# Editing a minibinder against a Thermoproteus HTH domain protein

A tyrosine projects from a helix of the target, and the starting binder wraps a loop and the ends of two helices around it. The target is the bacterio-opsin activator, HTH domain protein from Thermoproteus, possibly just one domain of it, and the binder is a three-helix miniprotein of 63 residues. Every structure and effect described here comes from comparing computed models of the interface, and none is measured.

Target sequence: MKFLRVRLRACDALPRDALAHLGFKIEGDRVRHVVLTPRGPVTVSKKCDECIFYKLISGSYVYGAPSIHNGVIKVVVADTRPARRILAEHRQQVISVERLRPASLVLTSKQREVLSAMASGGSISLIARASSRSKVAVYKLFRKTLKKVVELI

Starting binder: NEEIRRKIKQIRELASSPDPDIEKIKRLAYQVLDLAENTYSDESFDDLTELGTILYKLLEKNQ

Predicted complex (target, then binder):
Amino acid sequence: MKFLRVRLRACDALPRDALAHLGFKIEGDRVRHVVLTPRGPVTVSKKCDECIFYKLISGSYVYGAPSIHNGVIKVVVADTRPARRILAEHRQQVISVERLRPASLVLTSKQREVLSAMASGGSISLIARASSRSKVAVYKLFRKTLKKVVELI
Amino acid sequence: NEEIRRKIKQIRELASSPDPDIEKIKRLAYQVLDLAENTYSDESFDDLTELGTILYKLLEKNQ
């Protein structure tokens, strides 16, 4: 099965200063988002009848948790005819569509975030402060993430 | 730790090849990660960061 990484414009209901997306739940015609802000986690519930995000998560197979950064929601969906139709119908909300290889799908968002922070040249102290974790916790997470990467190469 | 650094040097040299021996790189990488299991120093973190950079580049080539 093939997958698409889709970048969508986040709706105005989501906090502009969101640091991370912690999860979502579909509740009828509403989507409950839990996002991390500088003031802590907040829950946002919105009725999203015409929202591309709602249509994708309701009508397509979603792989992993979505992420949010700078007003952009990233989501991974199965590359199916219905999913592509939804993307075409809501083109104004779509920033980009990338086709993913299966190997890239086995890393979690958390594991990808740790690898990205490392690639940016962060020290263990800086990464620990930015993620509100101890140095030991960051080290253990990073080592565990690298063991996963070794499995995938 | 000199053993960790020596193994990372070997991994770096193998990964620089146009057709790297992935299985040997995997074995060496597991050995480094095992040696680093309970070492929580800035030096060990720097070593693992170098390893991660090499492995991440290899992973991107396969995508």

That tyrosine is Tyr139. Farther along the target, Arg143, Lys147, Val150 and Ile153 meet the binder's second helix, while Leu115, Met118 and Ile124 meet its third. Throughout, residues numbered above 100 belong to the target and the others to the binder. Each candidate is built on and compared with the template, meaning the best design so far.

Candidate 1. The edits p.Glu37Asp and p.Thr39Ile fall in the binder's loop, where Glu37 forms a salt bridge with Arg143 and the backbone of Thr39 hydrogen-bonds to Tyr139. The change is predicted to be neutral for binding, so the template stands. Both interactions survive, and Ser44 adds a hydrogen bond to Tyr139. The likely reason is that aspartate keeps the charge, while a backbone bond needs no particular side chain.

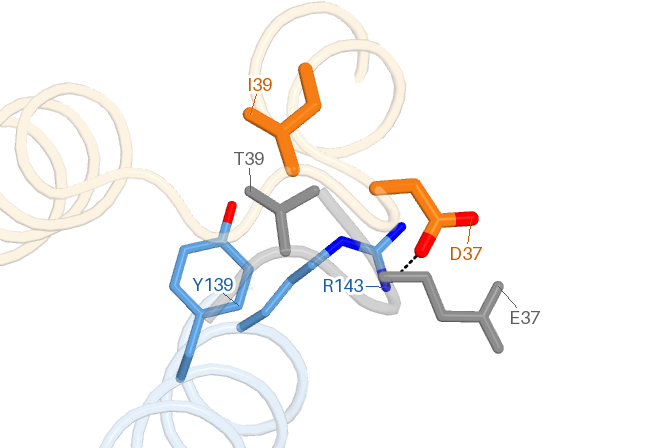
The p.Glu37Asp and p.Thr39Ile edits, with old side chains in gray, new ones in orange, and target Tyr139 and Arg143 in blue. Dashes in these pictures mark polar contacts in a single prediction; the text follows the consensus of the predictions, so the two can differ.

Candidate 2. Here p.Leu33Tyr accompanies p.Thr49Trp. Leu33, in the second helix, rests against Leu146 and Lys147, and Thr49, in the third, against Met118. Relative to the template, the pair weakens the modelled association and is dropped. Trp49 reaches across Ala117, Ile124, Ile127 and Phe142, but Tyr33 gives up Leu146, and Glu37 parts from Arg143. The larger rings may disturb the overall fit, though neither can be blamed alone.

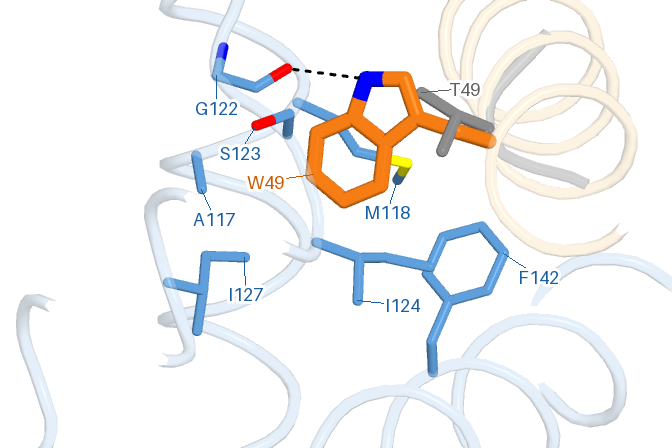
The p.Thr49Trp edit among target Met118, Ile124, Ile127 and Phe142, with the old binder overlaid on the new pose.

Candidate 3. The edits are p.Lys26Arg and p.Gln63His. Lys26, in the second helix, touches Val150 and Ile153 and bonds to the latter's backbone, while terminal Gln63 grazes Arg101. The mutations spare predicted affinity without raising it, and neither is kept. Arg26 hydrogen-bonds to the backbones of Val150 and Ile153, and His63 to that of Leu152. Such bonds near a chain end may do little more than replace bonds to water.

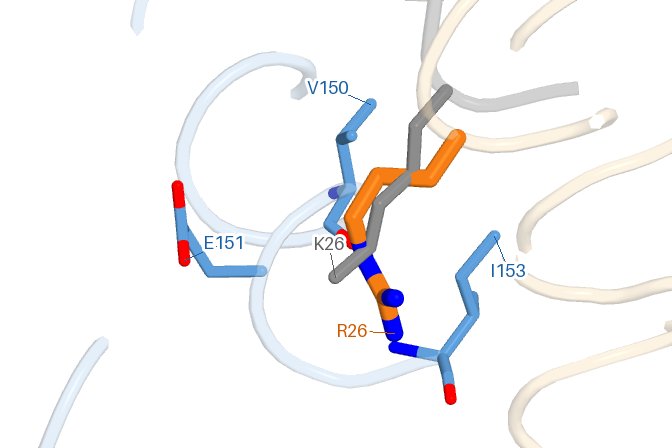
The p.Lys26Arg edit beside target Val150, Glu151 and Ile153.

Candidate 4. This candidate combines p.Tyr30Asn in the second helix with p.Thr53Arg in the third. Tyr30 lies against Val150, and Thr53 just brushes Met118. The variant is predicted to bind better and becomes the template. Asn30 only skims Val150, as Arg53 does Met118 and Gly122. Elsewhere, Ala29 leaves Val150, but Asp34 gains a salt bridge with Lys147, Leu48 meets Arg143, and Leu51 meets Leu146. The benefit may come from a resettling of the helices, and the two edits share the credit.

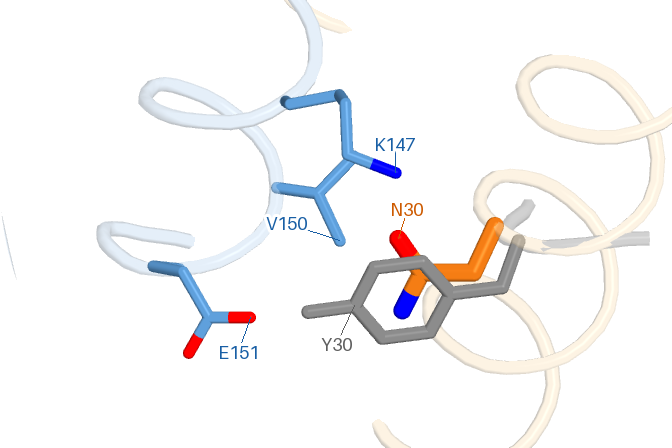
The p.Tyr30Asn edit with target Lys147, Val150 and Glu151.

Candidate 5. Next come p.Leu55Ile and p.Gln63Asn. Leu55, in the third helix, lightly touches Leu146, Val149, Val150 and Ile153, while Gln63 has no lasting partner. The change is computed to be neutral and is set aside. Ile55 sits more firmly on Val149, Val150 and Ile153, and Asn63 reaches Pro102, but Leu59 loses Val149. Packing seems to be redistributed with no net gain.

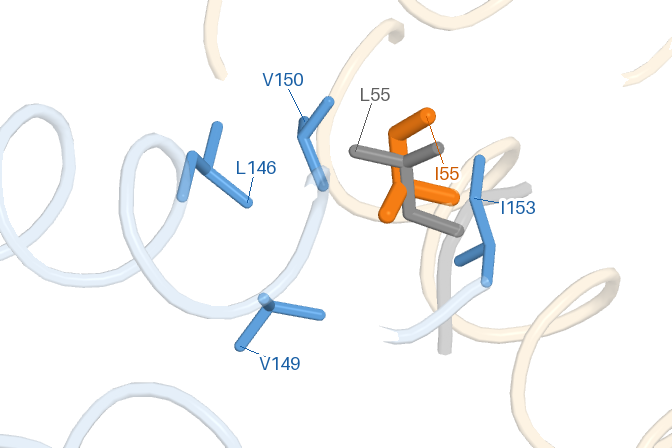
The p.Leu55Ile edit facing target Leu146, Val149, Val150 and Ile153.

Candidate 6. The edit p.Leu59Phe puts a ring late in the third helix, where leucine contacts Val149, Leu152 and Ile153. Relative to the template, it does not alter the predicted association, and leucine stays. Phe59 has the same partners, Arg53 bonds to the backbones of Gly121 and Gly122, and Leu58 loses Ile153. This nonpolar patch apparently accepts either hydrophobic shape.

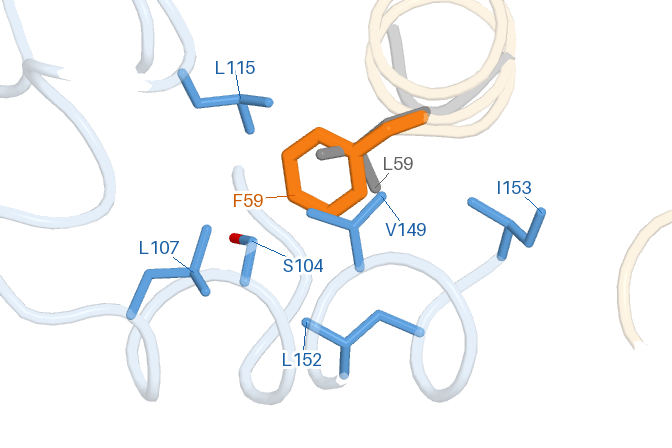
The p.Leu59Phe edit near target Val149, Leu152 and Ile153, with the old binder overlaid on the new pose.

Candidate 7. Now p.Glu37Asp returns with p.Gln63Arg. In the template, Glu37 pairs with Arg143 and Gln63 has no stable contact. The mutations leave expected affinity about where it was and are not retained. Asp37 preserves the salt bridge, and Arg63 merely grazes Arg101, which suggests that the length of the acid at position 37 matters little.

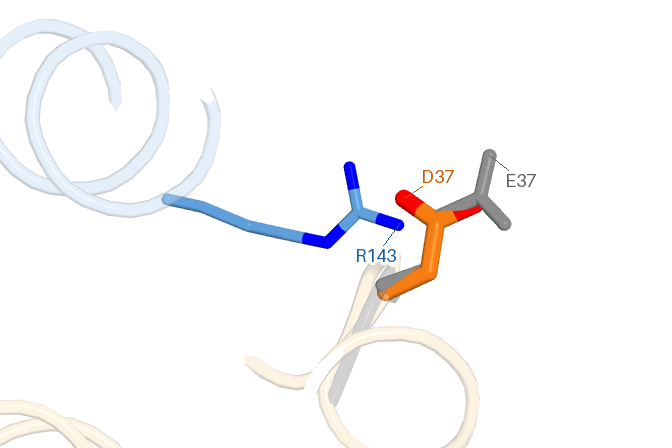
The p.Glu37Asp edit and target Arg143, with the old binder overlaid on the new pose.

Candidate 8. Two aromatic residues of the third helix shrink through p.Phe45Leu and p.Tyr56His. Phe45 contacts Ile124, Lys135 and Tyr139, and Tyr56 covers Leu115 and Ala119. The variant binds about equally in the model, leaving the template unchanged. Leu45 lets go of Lys135, His56 keeps its predecessor's partners, and Arg53 again bonds to the glycine backbones. The smaller side chains probably still cover enough of each patch.

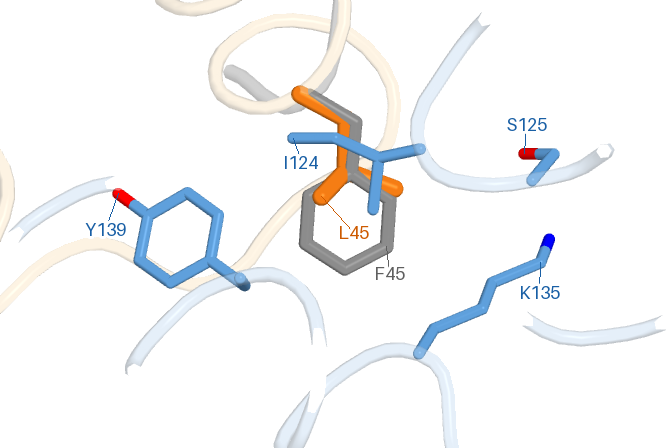
The p.Phe45Leu edit with target Ile124, Ser125, Lys135 and Tyr139.

Candidate 9. On its own, p.Thr49Tyr replaces the threonine that leans on Met118. The change hurts predicted binding and is discarded. Tyr49 still touches Met118 and adds hydrogen bonds to the backbones of Met118 and Gly122, so the contacts alone do not explain the loss. One inference is that a rigid ring is awkward to accommodate beside this target loop.

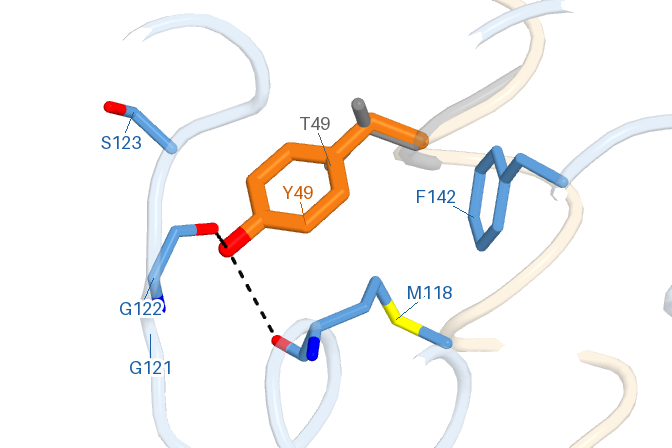
The p.Thr49Tyr edit near target Met118, Gly122 and Phe142, with the old binder overlaid on the new pose.

Candidate 10. Near the start of the third helix, p.Ser44Val replaces a serine in faint contact with Tyr139. Relative to the template, the modelled association is essentially unaltered, so serine remains. Val44 settles against the tyrosine, and Arg53 bonds to the backbones of Met118 and Gly122. The added nonpolar surface is perhaps too small to matter.

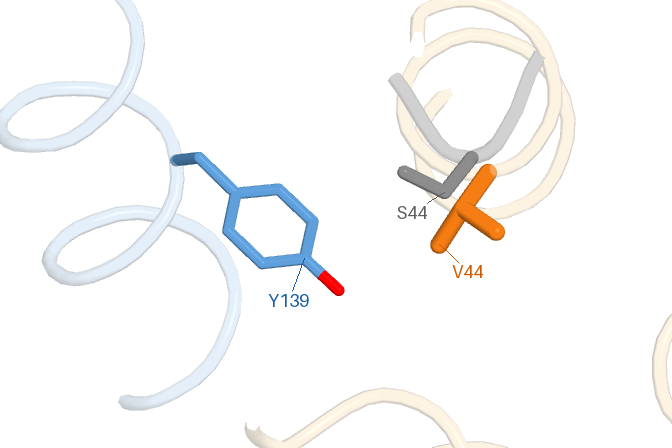
The p.Ser44Val edit next to target Tyr139.

Candidate 11. The edits p.Thr49Leu and p.Arg53Val make successive turns of the third helix more hydrophobic. Thr49 rests on Met118, while Arg53 brushes Met118 and Gly122. The mutations compromise predicted affinity and are dropped. Leu49 keeps Met118, Val53 finds no steady partner, and Tyr56 loses Ala119. Valine lacks arginine's reach, and leucine may suit the nearby polar backbone poorly, but the two effects cannot be separated.

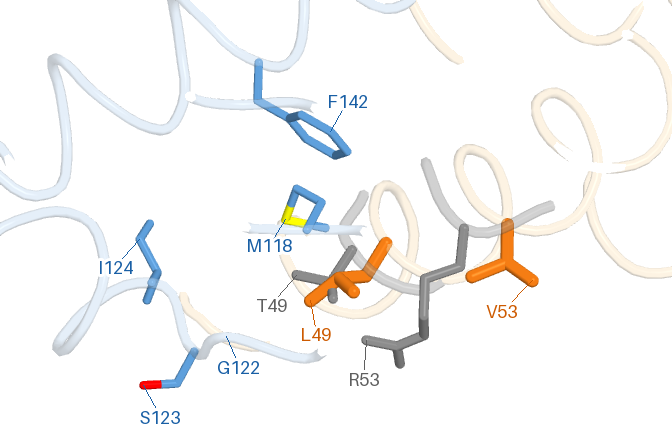
The p.Thr49Leu and p.Arg53Val edits with target Met118, Gly122, Ile124 and Phe142.

Candidate 12. The single edit p.Phe45Tyr adds a hydroxyl to the ring lying among Ile124, Lys135 and Tyr139. This variant is expected to bind better and becomes the template. Tyr45 keeps those neighbours, while Arg53 rests on Gly121 and bonds to the backbones of Gly121 and Gly122. The same bonds appear in neutral candidates, so they hardly explain the gain. Possibly the hydroxyl suits the partly polar surroundings near Lys135.

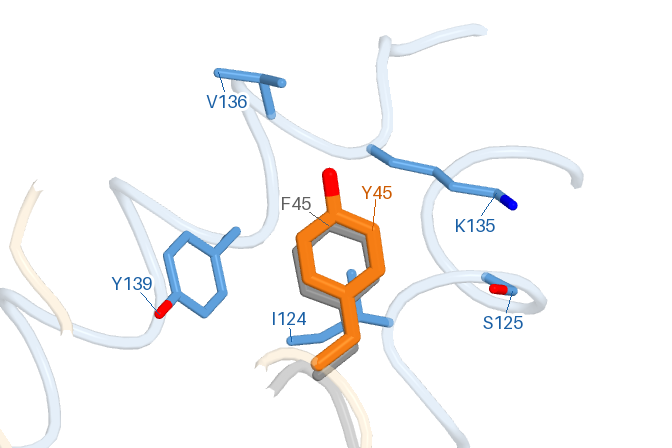
The p.Phe45Tyr edit among target Ile124, Ser125, Lys135, Val136 and Tyr139.

Candidate 13. Here p.Glu37Tyr joins p.Thr49Ile, replacing the loop's salt-bridge partner for Arg143 and the threonine on Met118. The change hurts predicted binding severely, and the template stands. Tyr37 touches Arg143 without a charge pair, Ile49 contacts Met118 and Phe142, and Arg53 loses its hold on Gly121 and Gly122. A larger hydrophobic residue at 49 may unsettle the fit at the glycine loop, although the ring at 37 could also contribute.

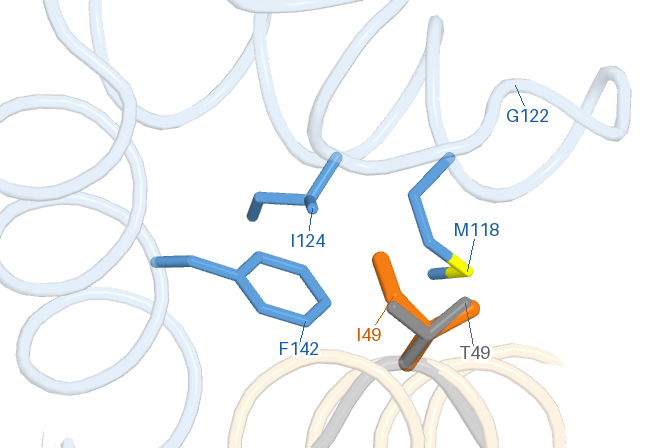
The p.Thr49Ile edit near target Met118, Gly122, Ile124 and Phe142, with the old binder overlaid on the new pose.

Candidate 14. The edits are p.Thr39Val in the loop and p.Lys61Ala in the third helix. Thr39 bonds to Tyr139 through its backbone, and Lys61 makes no persistent contact. The mutations have no clear effect on computed affinity and are left behind. Val39 keeps the bond, and Ala61 stays clear of the target, so neither original side chain appears important to the interface.

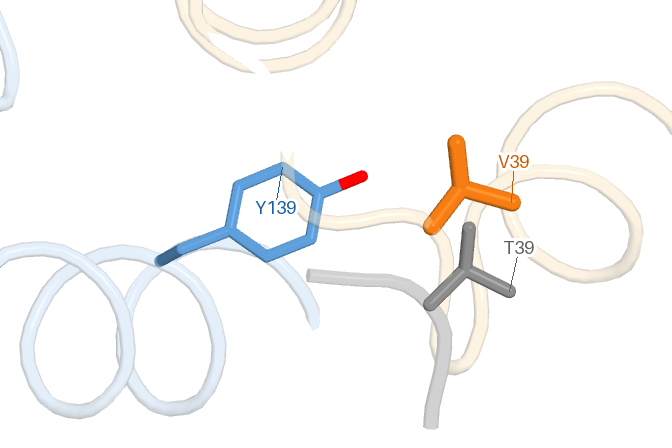
The p.Thr39Val edit beside target Tyr139.

Candidate 15. The edit p.Glu37Lys reverses the charge of the loop residue paired with Arg143. The variant is predicted to bind about equally, so the template is unchanged. The salt bridge disappears, as does the contact of Leu55 with Leu146, yet Lys37 still lies along Arg143. Salt bridges open to water often contribute little, and that may be the case here.

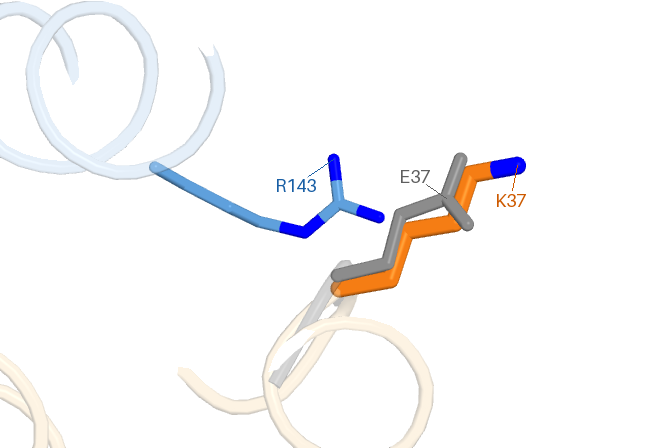
The p.Glu37Lys edit beside target Arg143.

Candidate 16. This candidate pairs p.Glu37Lys with p.Asn62Ala. Glu37 bridges to Arg143, and Asn62, at the end of the third helix, scarcely reaches Ile153. The change helps predicted binding, and both edits enter the template. Lys37 lies along Arg143, Ala62 nestles against Ile153, and Leu48 gains Leu146, while Gln63 meets Pro102 and bonds to the backbone of Ala103. Since p.Glu37Lys alone is neutral, the gain points to p.Asn62Ala, at least in this pairing. Small, helix-favoring alanine probably lets the binder's end sit closer.

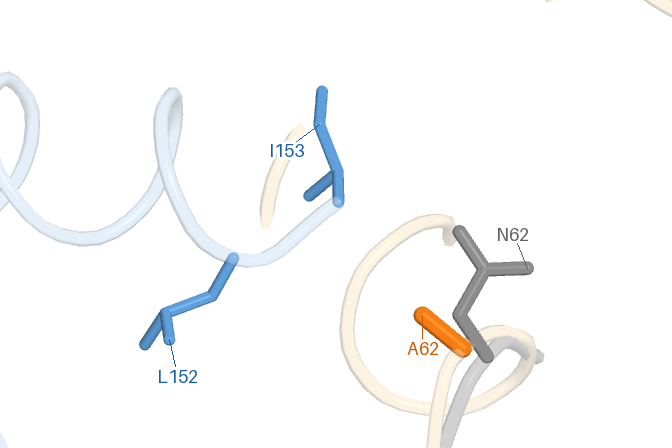
The p.Asn62Ala edit with target Leu152 and Ile153.

Candidate 17. The edit p.Tyr56Trp enlarges the third-helix ring that covers Leu115 and Ala119. Relative to the template, it weakens the computed association and is not kept. Trp56 holds the same partners, but Leu48 loses Leu146, Ala62 loses Ile153, and Gln63 loses Pro102. The wider ring may prop the helix away from the target.

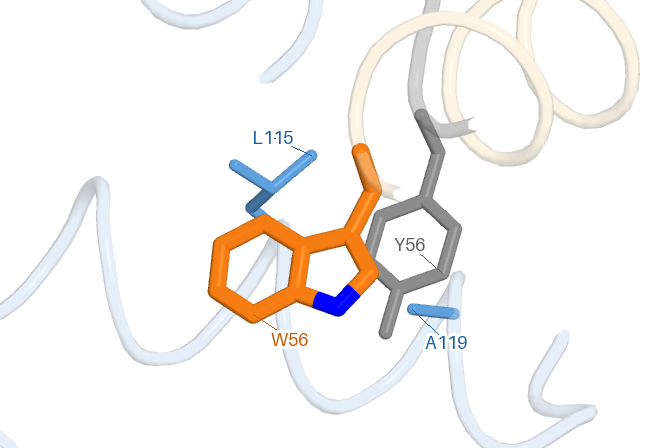
The p.Tyr56Trp edit facing target Leu115 and Ala119.

Candidate 18. The edits are p.Ile8Val, at a first-helix position with no regular target contact, and p.Thr49Glu, at the threonine touching Met118. The mutations spare predicted affinity but bring no gain, so the template stays. Val8 remains off the interface. Glu49 contacts Met118, Ser123 and Ile124 and bonds to the Ile124 backbone, while Arg53 loses its bonds to the glycines. A flexible polar side chain seems to fit here, perhaps by trading one attachment for another.

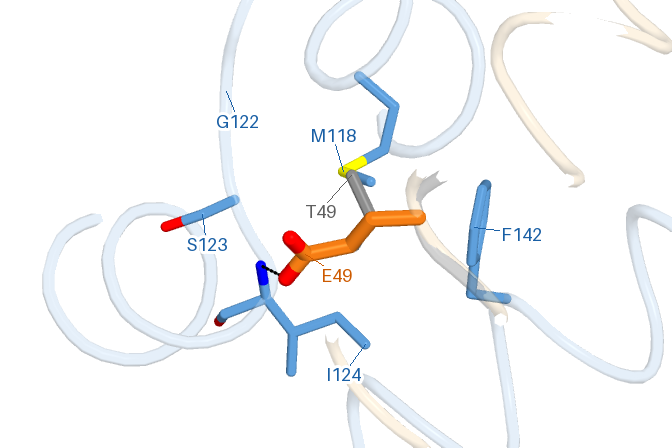
The p.Thr49Glu edit with target Met118, Gly122, Ser123, Ile124 and Phe142.

The best design overall is candidate 16, which carries p.Tyr30Asn, p.Glu37Lys, p.Phe45Tyr, p.Thr53Arg and p.Asn62Ala. It is predicted to bind far better than the starting binder, and its interface is modelled with confidence.

Final binder: NEEIRRKIKQIRELASSPDPDIEKIKRLANQVLDLAKNTYSDESYDDLTELGRILYKLLEKAQ

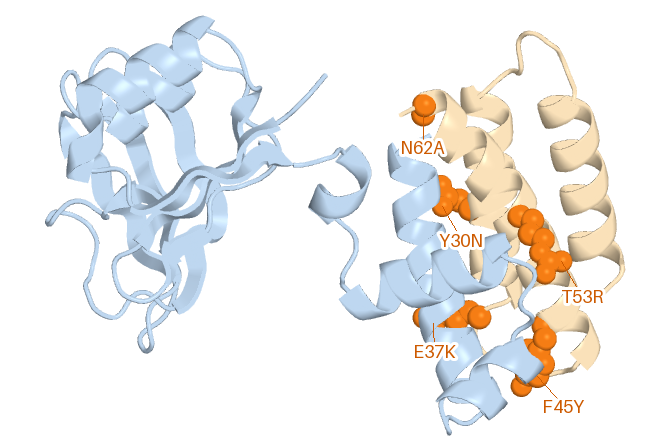
The whole final complex, with the target in pale blue, the binder in pale orange, and side chains that differ from the start as orange spheres.

The predictions favor a binder that surrounds target Tyr139 and lays hydrophobic side chains along the stretch from Phe142 to Ile153. The backbones of binder residues 36 and 39 hydrogen-bond to that tyrosine, while Tyr40, Tyr45 and Leu48 enclose it, with tyrosine preferred over phenylalanine at 45. Leucines 33, 48, 51 and 55 gather around Leu146, and Ile22, Leu58, Leu59 and a small residue at 62 meet Ile153. Polar residues complete the modelled interface: Asp34 pairs with Lys147, Asp42 pairs with Lys135, and Arg53, favored together with Asn30, reaches the backbone of the target's glycine loop.

The models allow latitude at binder positions 39, 44 and 63, and accept either charge at 37. They favor keeping position 49 polar, as threonine or glutamate, and the ring at 56 no larger than tyrosine. They argue against tryptophan at 56 and against aromatic or larger hydrophobic residues at 49, although only tyrosine is tested there alone. Extra contacts at one position are a poor guide to predicted binding unless the rest of the interface stays seated.